Interviewer: What is the target, and where is the site?

Designer: It is calmodulin-like protein 1. The site spans several helices and loops, mixing methionines and other nonpolar residues with charged ones. The binder is a nanobody, numbered sequentially rather than by an antibody scheme. All structures and binding effects here come from computation, not measurement.

Interviewer: Here is the target sequence: MAEAHNLTDGQISEFKEAFALFDKDGDGTITTDELGVVMRSLGQNPTEAELQEMITEVDTDGNGTIDFKEFVNLMAKKMKETDTEEELREAFKVFDKDGNGYISAAELRHVMTNLGEKLTEEEVDAMIKEADTDGDGQVDYNEFVKMMINVK

And the starting nanobody: QVQLVESGGGLAQAGGSLRLSCAASGRDPWIFARAWFRQPPGKEREFVAAGNWLLGKTYYADSVKGRFTISRDNAKNTVYLQMNSLKPEDTAVYYCAAGRLDYVYEPEDYDYWGQGTQVTVSS

Each round mutates the best nanobody so far, the parent sequence. Tell me plainly whether L55R+R100T helps or harms binding.

Designer: Harms, by prediction. A leucine in CDR2 becomes a charged arginine, while an arginine in CDR3 shrinks to threonine. Neither the starting nanobody nor this variant can be placed reliably on the target, so contacts offer no explanation.

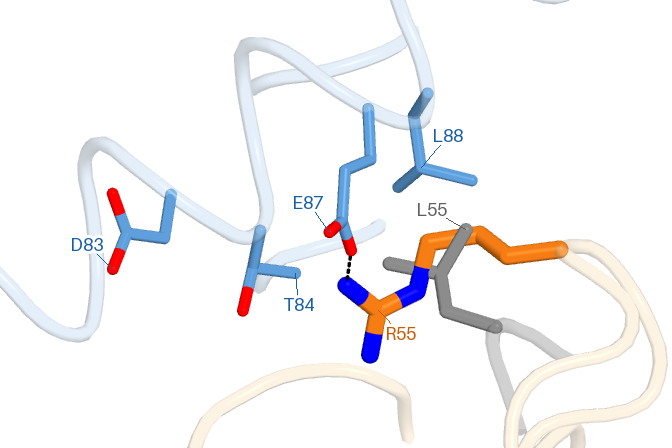
L55R is shown near target D83, T84, E87 and L88, with the old side chain gray, the new one orange and target residues blue. Throughout, dashed lines are the polar contacts of just the one model drawn; only those that persist from model to model count as bonds in the text.

Interviewer: Tell me if P29E+L55N compromises binding.

Designer: Yes, predicted binding is compromised. CDR1 trades a rigid proline for a flexible acid, and the CDR2 leucine turns polar. The binding orientation remains uncertain, and I cannot separate the two effects.

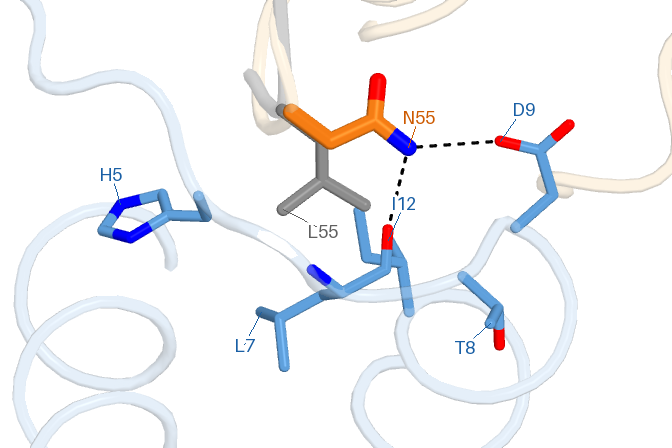
L55N is shown near target H5, L7, T8, D9 and I12, with the old binder overlaid on the new pose.

Interviewer: Is W30A+V104I something I'd regret ordering, binding-wise?

Designer: Probably; binding is expected to get worse. CDR1 loses a large aromatic ring and CDR3 gains a little bulk. Removing tryptophan is the bigger chemical change, but there is no dependable structure to say it is responsible.

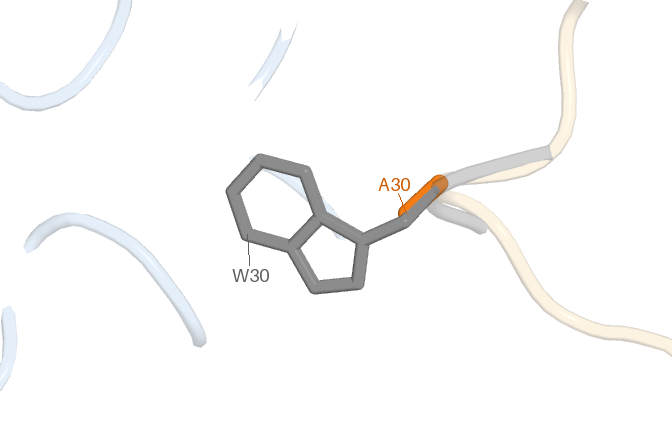
W30A is shown with the old binder overlaid on the new pose and no target residue close enough to draw.

Interviewer: Does W30L+L54F strengthen or weaken the complex with the target?

Designer: Weakens it, in the prediction. An aromatic ring leaves CDR1 and another appears in CDR2. Both positions stay hydrophobic, but what they touch is unresolved.

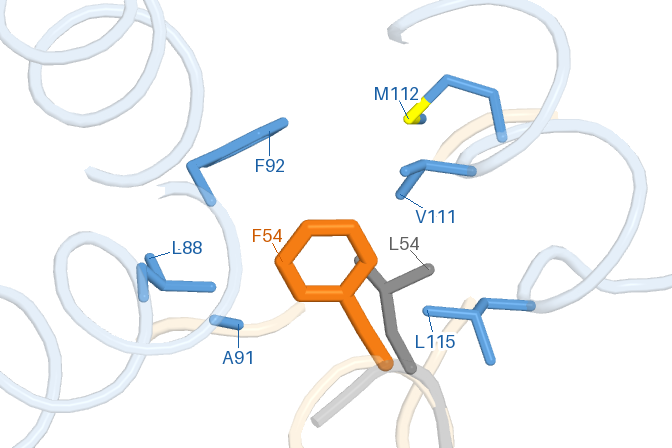
L54F is shown near target L88, F92, M112 and L115, with the old binder overlaid on the new pose.

Interviewer: What does R27I+Y59F do to the strength of the complex?

Designer: It is predicted to weaken it. CDR1 loses a positive charge and CDR2 a hydroxyl, both able to form hydrogen bonds. With the placement still uncertain, I cannot name any lost partners.

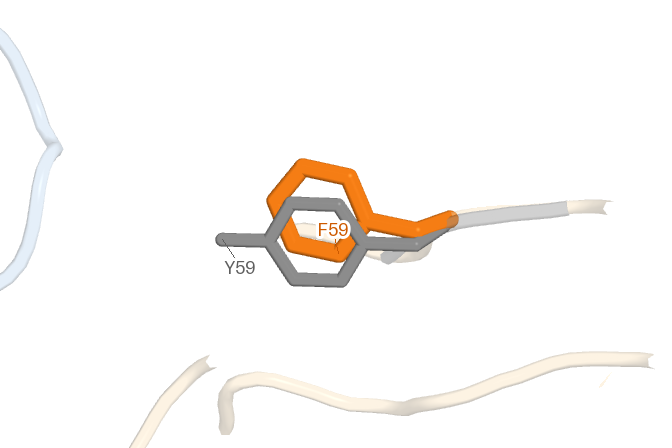
Y59F is shown with the old binder overlaid on the new pose and no target residue near enough to include.

Interviewer: Answer with up, down, or flat: how does L101Q+Y103H affect binding?

Designer: Down, as computed. CDR3 exchanges a leucine for a polar amide and a tyrosine for a smaller, more polar ring. That might cost nonpolar packing, though no reliable contacts back the idea.

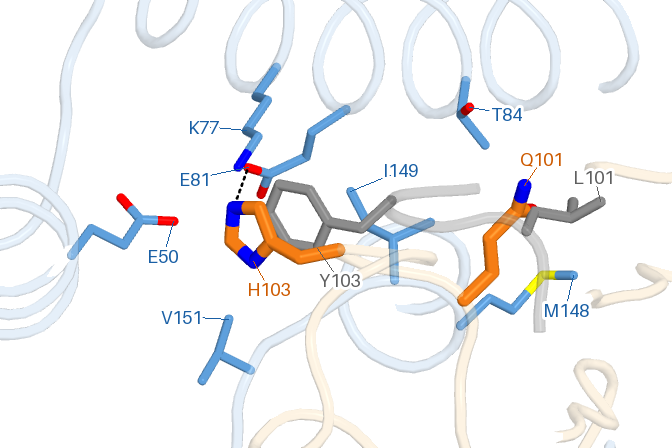
L101Q+Y103H is shown with target residues including K77, T84, M148 and I149.

Interviewer: Tell me plainly whether R100V helps or harms binding.

Designer: Harms, according to the prediction. This mutation stands alone, so the loss belongs to swapping the long, charged CDR3 arginine for a short, branched side chain. The structural cause is unclear.

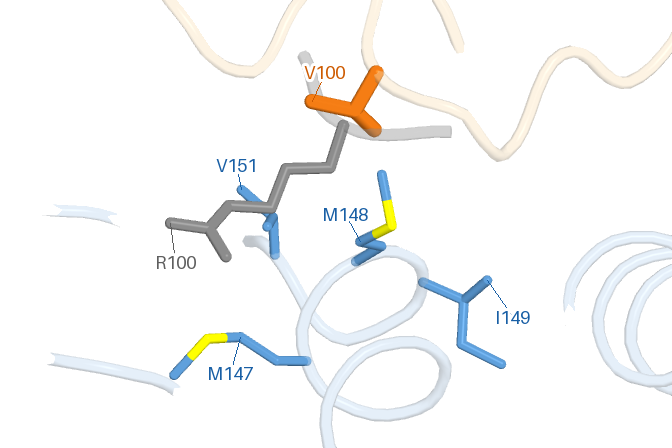
R100V is shown beside target M147, M148, I149 and V151.

Interviewer: Tell me if R100M compromises binding.

Designer: Yes, modelled binding suffers. Methionine keeps much of arginine's reach but lacks its charge and hydrogen-bond donors. Taken with valine, this suggests that length alone is insufficient, though the orientation is again unsettled. The starting nanobody is still the parent sequence.

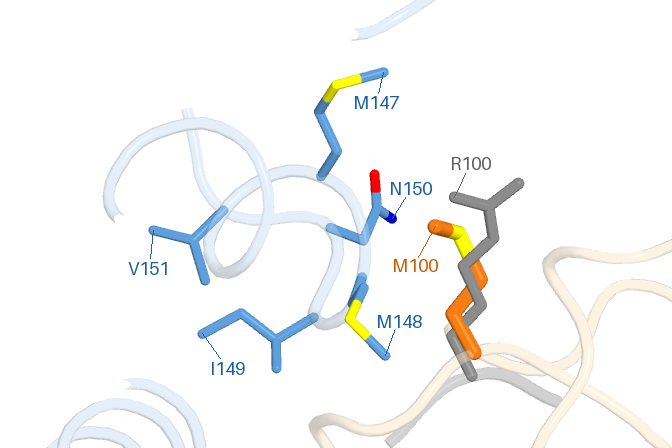
R100M is shown beside target M147, M148, I149, N150 and V151.

Interviewer: Is L54P+K57R something I'd regret ordering?

Designer: No, it improves predicted binding, and the nanobody now has a credible position on the target. In CDR2, P54 rests against target E117. Binder R57 forms a salt bridge with target E87 and a hydrogen bond to target T84, although it also sits near the target's positive K80.

Proline may steady the loop, and arginine's broad tip can engage several partners, but neither mutation can claim the gain alone. Both enter the parent sequence.

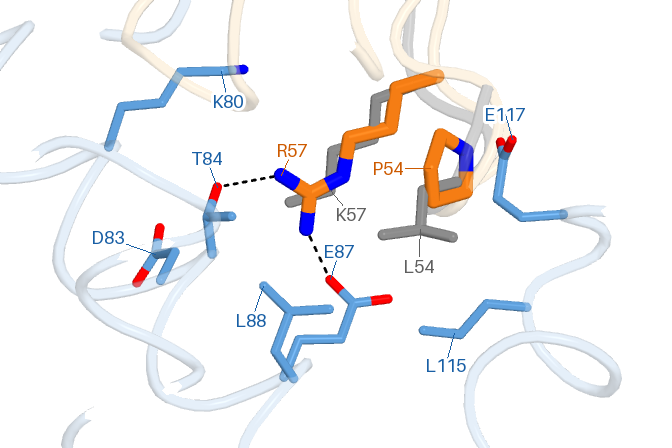
L54P+K57R is shown with target residues including K80, T84, E87 and E117.

Interviewer: Does V104P strengthen or weaken the complex?

Designer: Strengthens it, as modelled. The CDR3 valine has no consistent contact with the target, whereas proline lies against target K80. Lysine's hydrocarbon stem can suit a small nonpolar ring, and proline may also restrain the loop. Binder R57 loses its hydrogen bond to target T84, but the balance is favorable and P104 is kept.

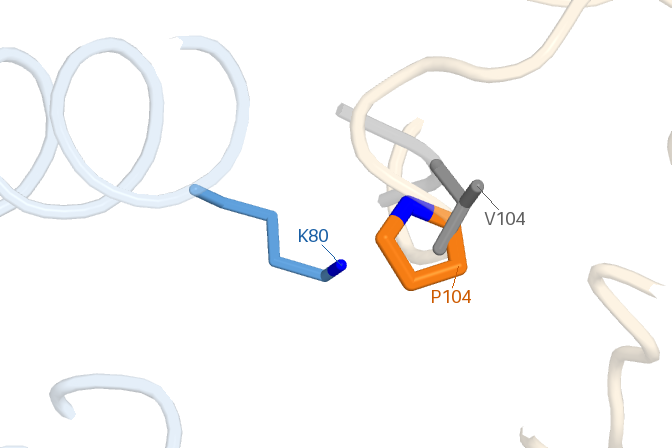
V104P is shown next to target K80.

Interviewer: What does N52E do to the strength of the complex?

Designer: It is predicted to strengthen it. The CDR2 asparagine has no lasting target partner, while the longer, negative glutamate forms a salt bridge with target K80. That pairing plausibly drives the gain, and may offset the repulsion between that lysine and binder R57.

Nearby contacts shift too. The backbones of binder L101 and D102 now hydrogen-bond to target K80, and binder R57 recovers its bond to target T84. Binder Y59 gives up its packing and hydrogen bond with target K80, and binder P54 leaves target L115. E52 joins the parent sequence.

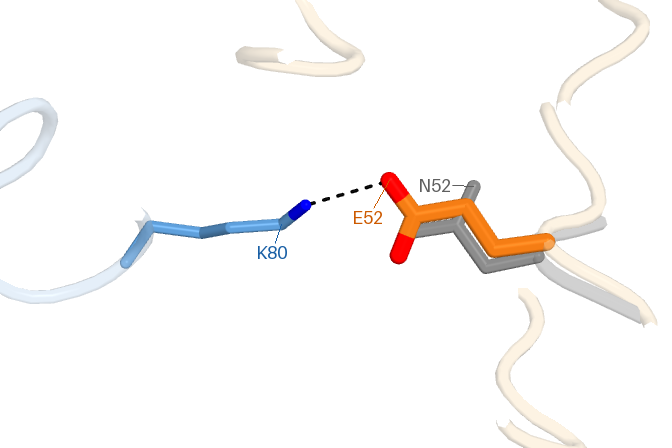
N52E is shown next to target K80.

Interviewer: Up, down, or flat: how does W30K+L101D affect binding?

Designer: Far down in the prediction, and the nanobody no longer has a reliable placement. In the parent sequence, W30 in CDR1 nestles against target M127, E130, F144, M147 and M148, hydrogen-bonding to that glutamate. L101 in CDR3 meets target L88, M148 and I149, while its backbone bonds to target K80 and M148.

Both mutations put charges into largely oily surroundings, where shedding water is costly. That probably explains the drop, though either could dominate. Neither is kept.

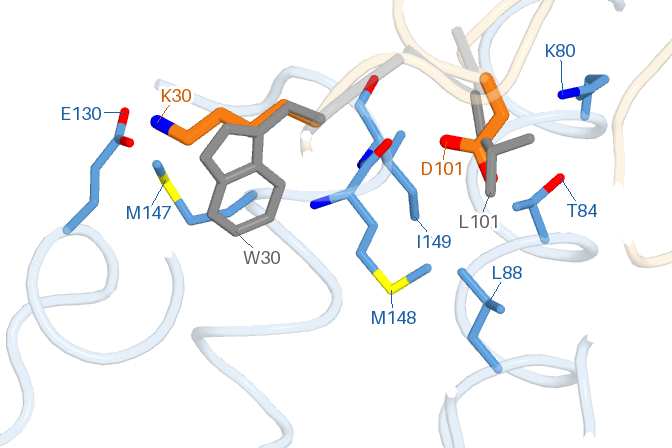
W30K+L101D is shown overlaid on the earlier design's pose, near target K80, L88, E130, M147, M148 and I149.

Interviewer: Tell me plainly whether D102K+Y103W helps or harms binding.

Designer: Helps, by prediction. In CDR3, D102 touches and hydrogen-bonds to target N150. Lysine drops that bond but lies along target I149 and N150, adds a backbone-to-backbone hydrogen bond with I149, and keeps the backbone bond to target K80. It makes no salt bridge, so its length may matter more than its charge.

Binder W103 covers the same target residues as the tyrosine, A76, K77 and K80, with a broader ring. Elsewhere, the nanobody's framework N74 gains a hydrogen bond to the backbone of target G116, and binder R100 reaches target V151. The two mutations' effects cannot be separated, and both go forward.

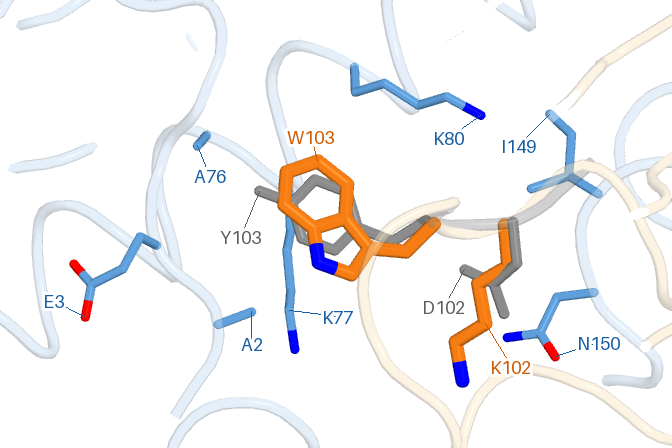
D102K+Y103W is shown with target residues including A76, K77, K80, I149 and N150.

Interviewer: Tell me if R100F compromises binding.

Designer: Yes, predicted binding is severely compromised. The CDR3 arginine runs along target M148 through V151 and hydrogen-bonds to the backbone of target M147. Phenylalanine's ring cannot make that bond and only grazes target M148 and N150.

Binder P54 also shifts from target E117 to M148, and the hydrogen bonds from binder N74 to target G116 and binder L101 to target K80 disappear. Since valine and methionine also fare worse, I infer that this position favors a long side chain with a hydrogen-bonding tip. R100 stays.

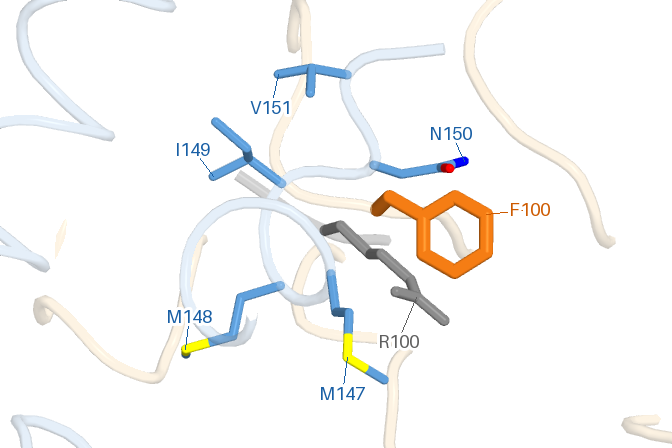
R100F is shown beside target M147 through V151.

Interviewer: Is F32I+K102G something I'd regret ordering, binding-wise?

Designer: Probably; computed binding gets worse. F32 in CDR1 presses against target M112, E117 and M148, while isoleucine merely brushes target L119 and M148. In CDR3, glycine retains the backbone bond to target K80 but loses the bond to target I149 and the packing on I149 and N150.

Binder Y59 regains contact with target K80, but binder L101 loses its bond there, and binder R100 and E106 stop packing against target M148 and A2, respectively. Either smaller residue could be loosening the fit. The parent sequence is unchanged.

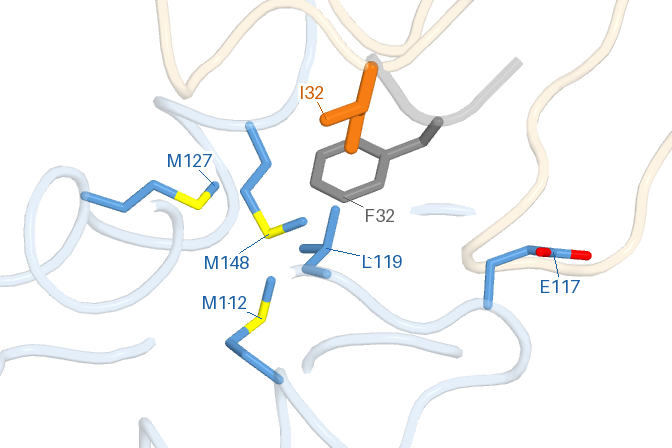
F32I is shown among target M112, E117, L119, M127 and M148.

Interviewer: Does W103Y+P104V strengthen or weaken the complex?

Designer: Weakens it, as modelled. These mutations restore two original CDR3 residues, and the local contacts don't explain the loss. Tyrosine still meets target A76, K77 and K80, and valine sits against that K80, which proline only skims in the current parent sequence.

Further away, binder F32 and P54 both leave target E117, F32 picks up target M127, and binder N74 loses its bond to target G116. The pair may therefore influence how the whole nanobody is seated. W103 and P104 remain.

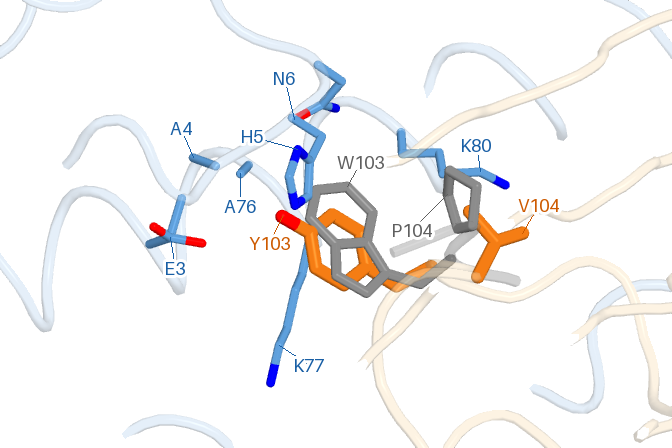
W103Y+P104V is shown with target residues including H5, A76, K77 and K80.

Interviewer: What does Y105F do to the strength of the complex?

Designer: Nothing notable is predicted. The CDR3 tyrosine leans on target H5, while phenylalanine makes glancing contact with target M1, H5 and N6. The hydroxyl appears to contribute little, and the parent sequence keeps Y105.

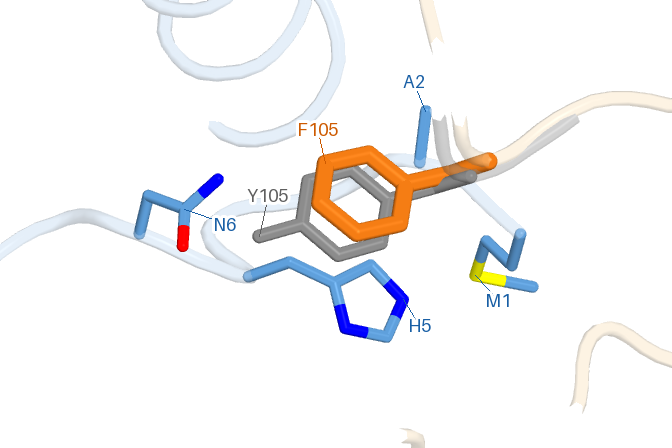
Y105F is shown near target M1, A2, H5 and N6.

Interviewer: Which design comes out best overall?

Designer: The one carrying N52E+L54P+K57R+D102K+Y103W+V104P. Its predicted binding is far better than the starting nanobody's, and its interface is modelled with confidence.

Its sequence is: QVQLVESGGGLAQAGGSLRLSCAASGRDPWIFARAWFRQPPGKEREFVAAGEWPLGRTYYADSVKGRFTISRDNAKNTVYLQMNSLKPEDTAVYYCAAGRLKWPYEPEDYDYWGQGTQVTVSS

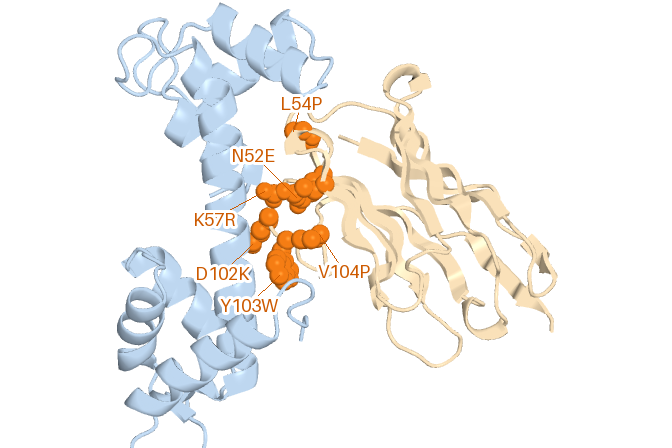
The whole final complex is shown with the target pale blue, the binder pale orange and side chains that differ from the start as orange spheres.

Interviewer: So what does this target want from a binder?

Designer: The predictions favor large hydrophobic side chains against its methionine-rich surface. Binder W30, F32 and L101 all converge on target M148, although each is only mutated alongside another position.

They also favor matched charges around that patch. The clearest case is an acid at binder position 52, pairing with target K80. Binder R57 pairs with target E87, and further salt bridges link binder R27, R72 and E106 to target E123, K80's more distant neighbor E117, and K77, respectively.

In CDR3, the preference is for arginine at 100 to follow the target's tail and bond to its backbone, a long lysine at 102 together with tryptophan at 103, and proline at 104. In CDR2, proline at 54 is favored in combination with R57, and L55 supplies nonpolar contact with target L88. Binder position 105 tolerates either tyrosine or phenylalanine.

The predictions argue against charging binder positions 30 and 101 together, shrinking 32 and 102 together, or replacing R100 with a hydrophobic residue, however oily its neighbors look.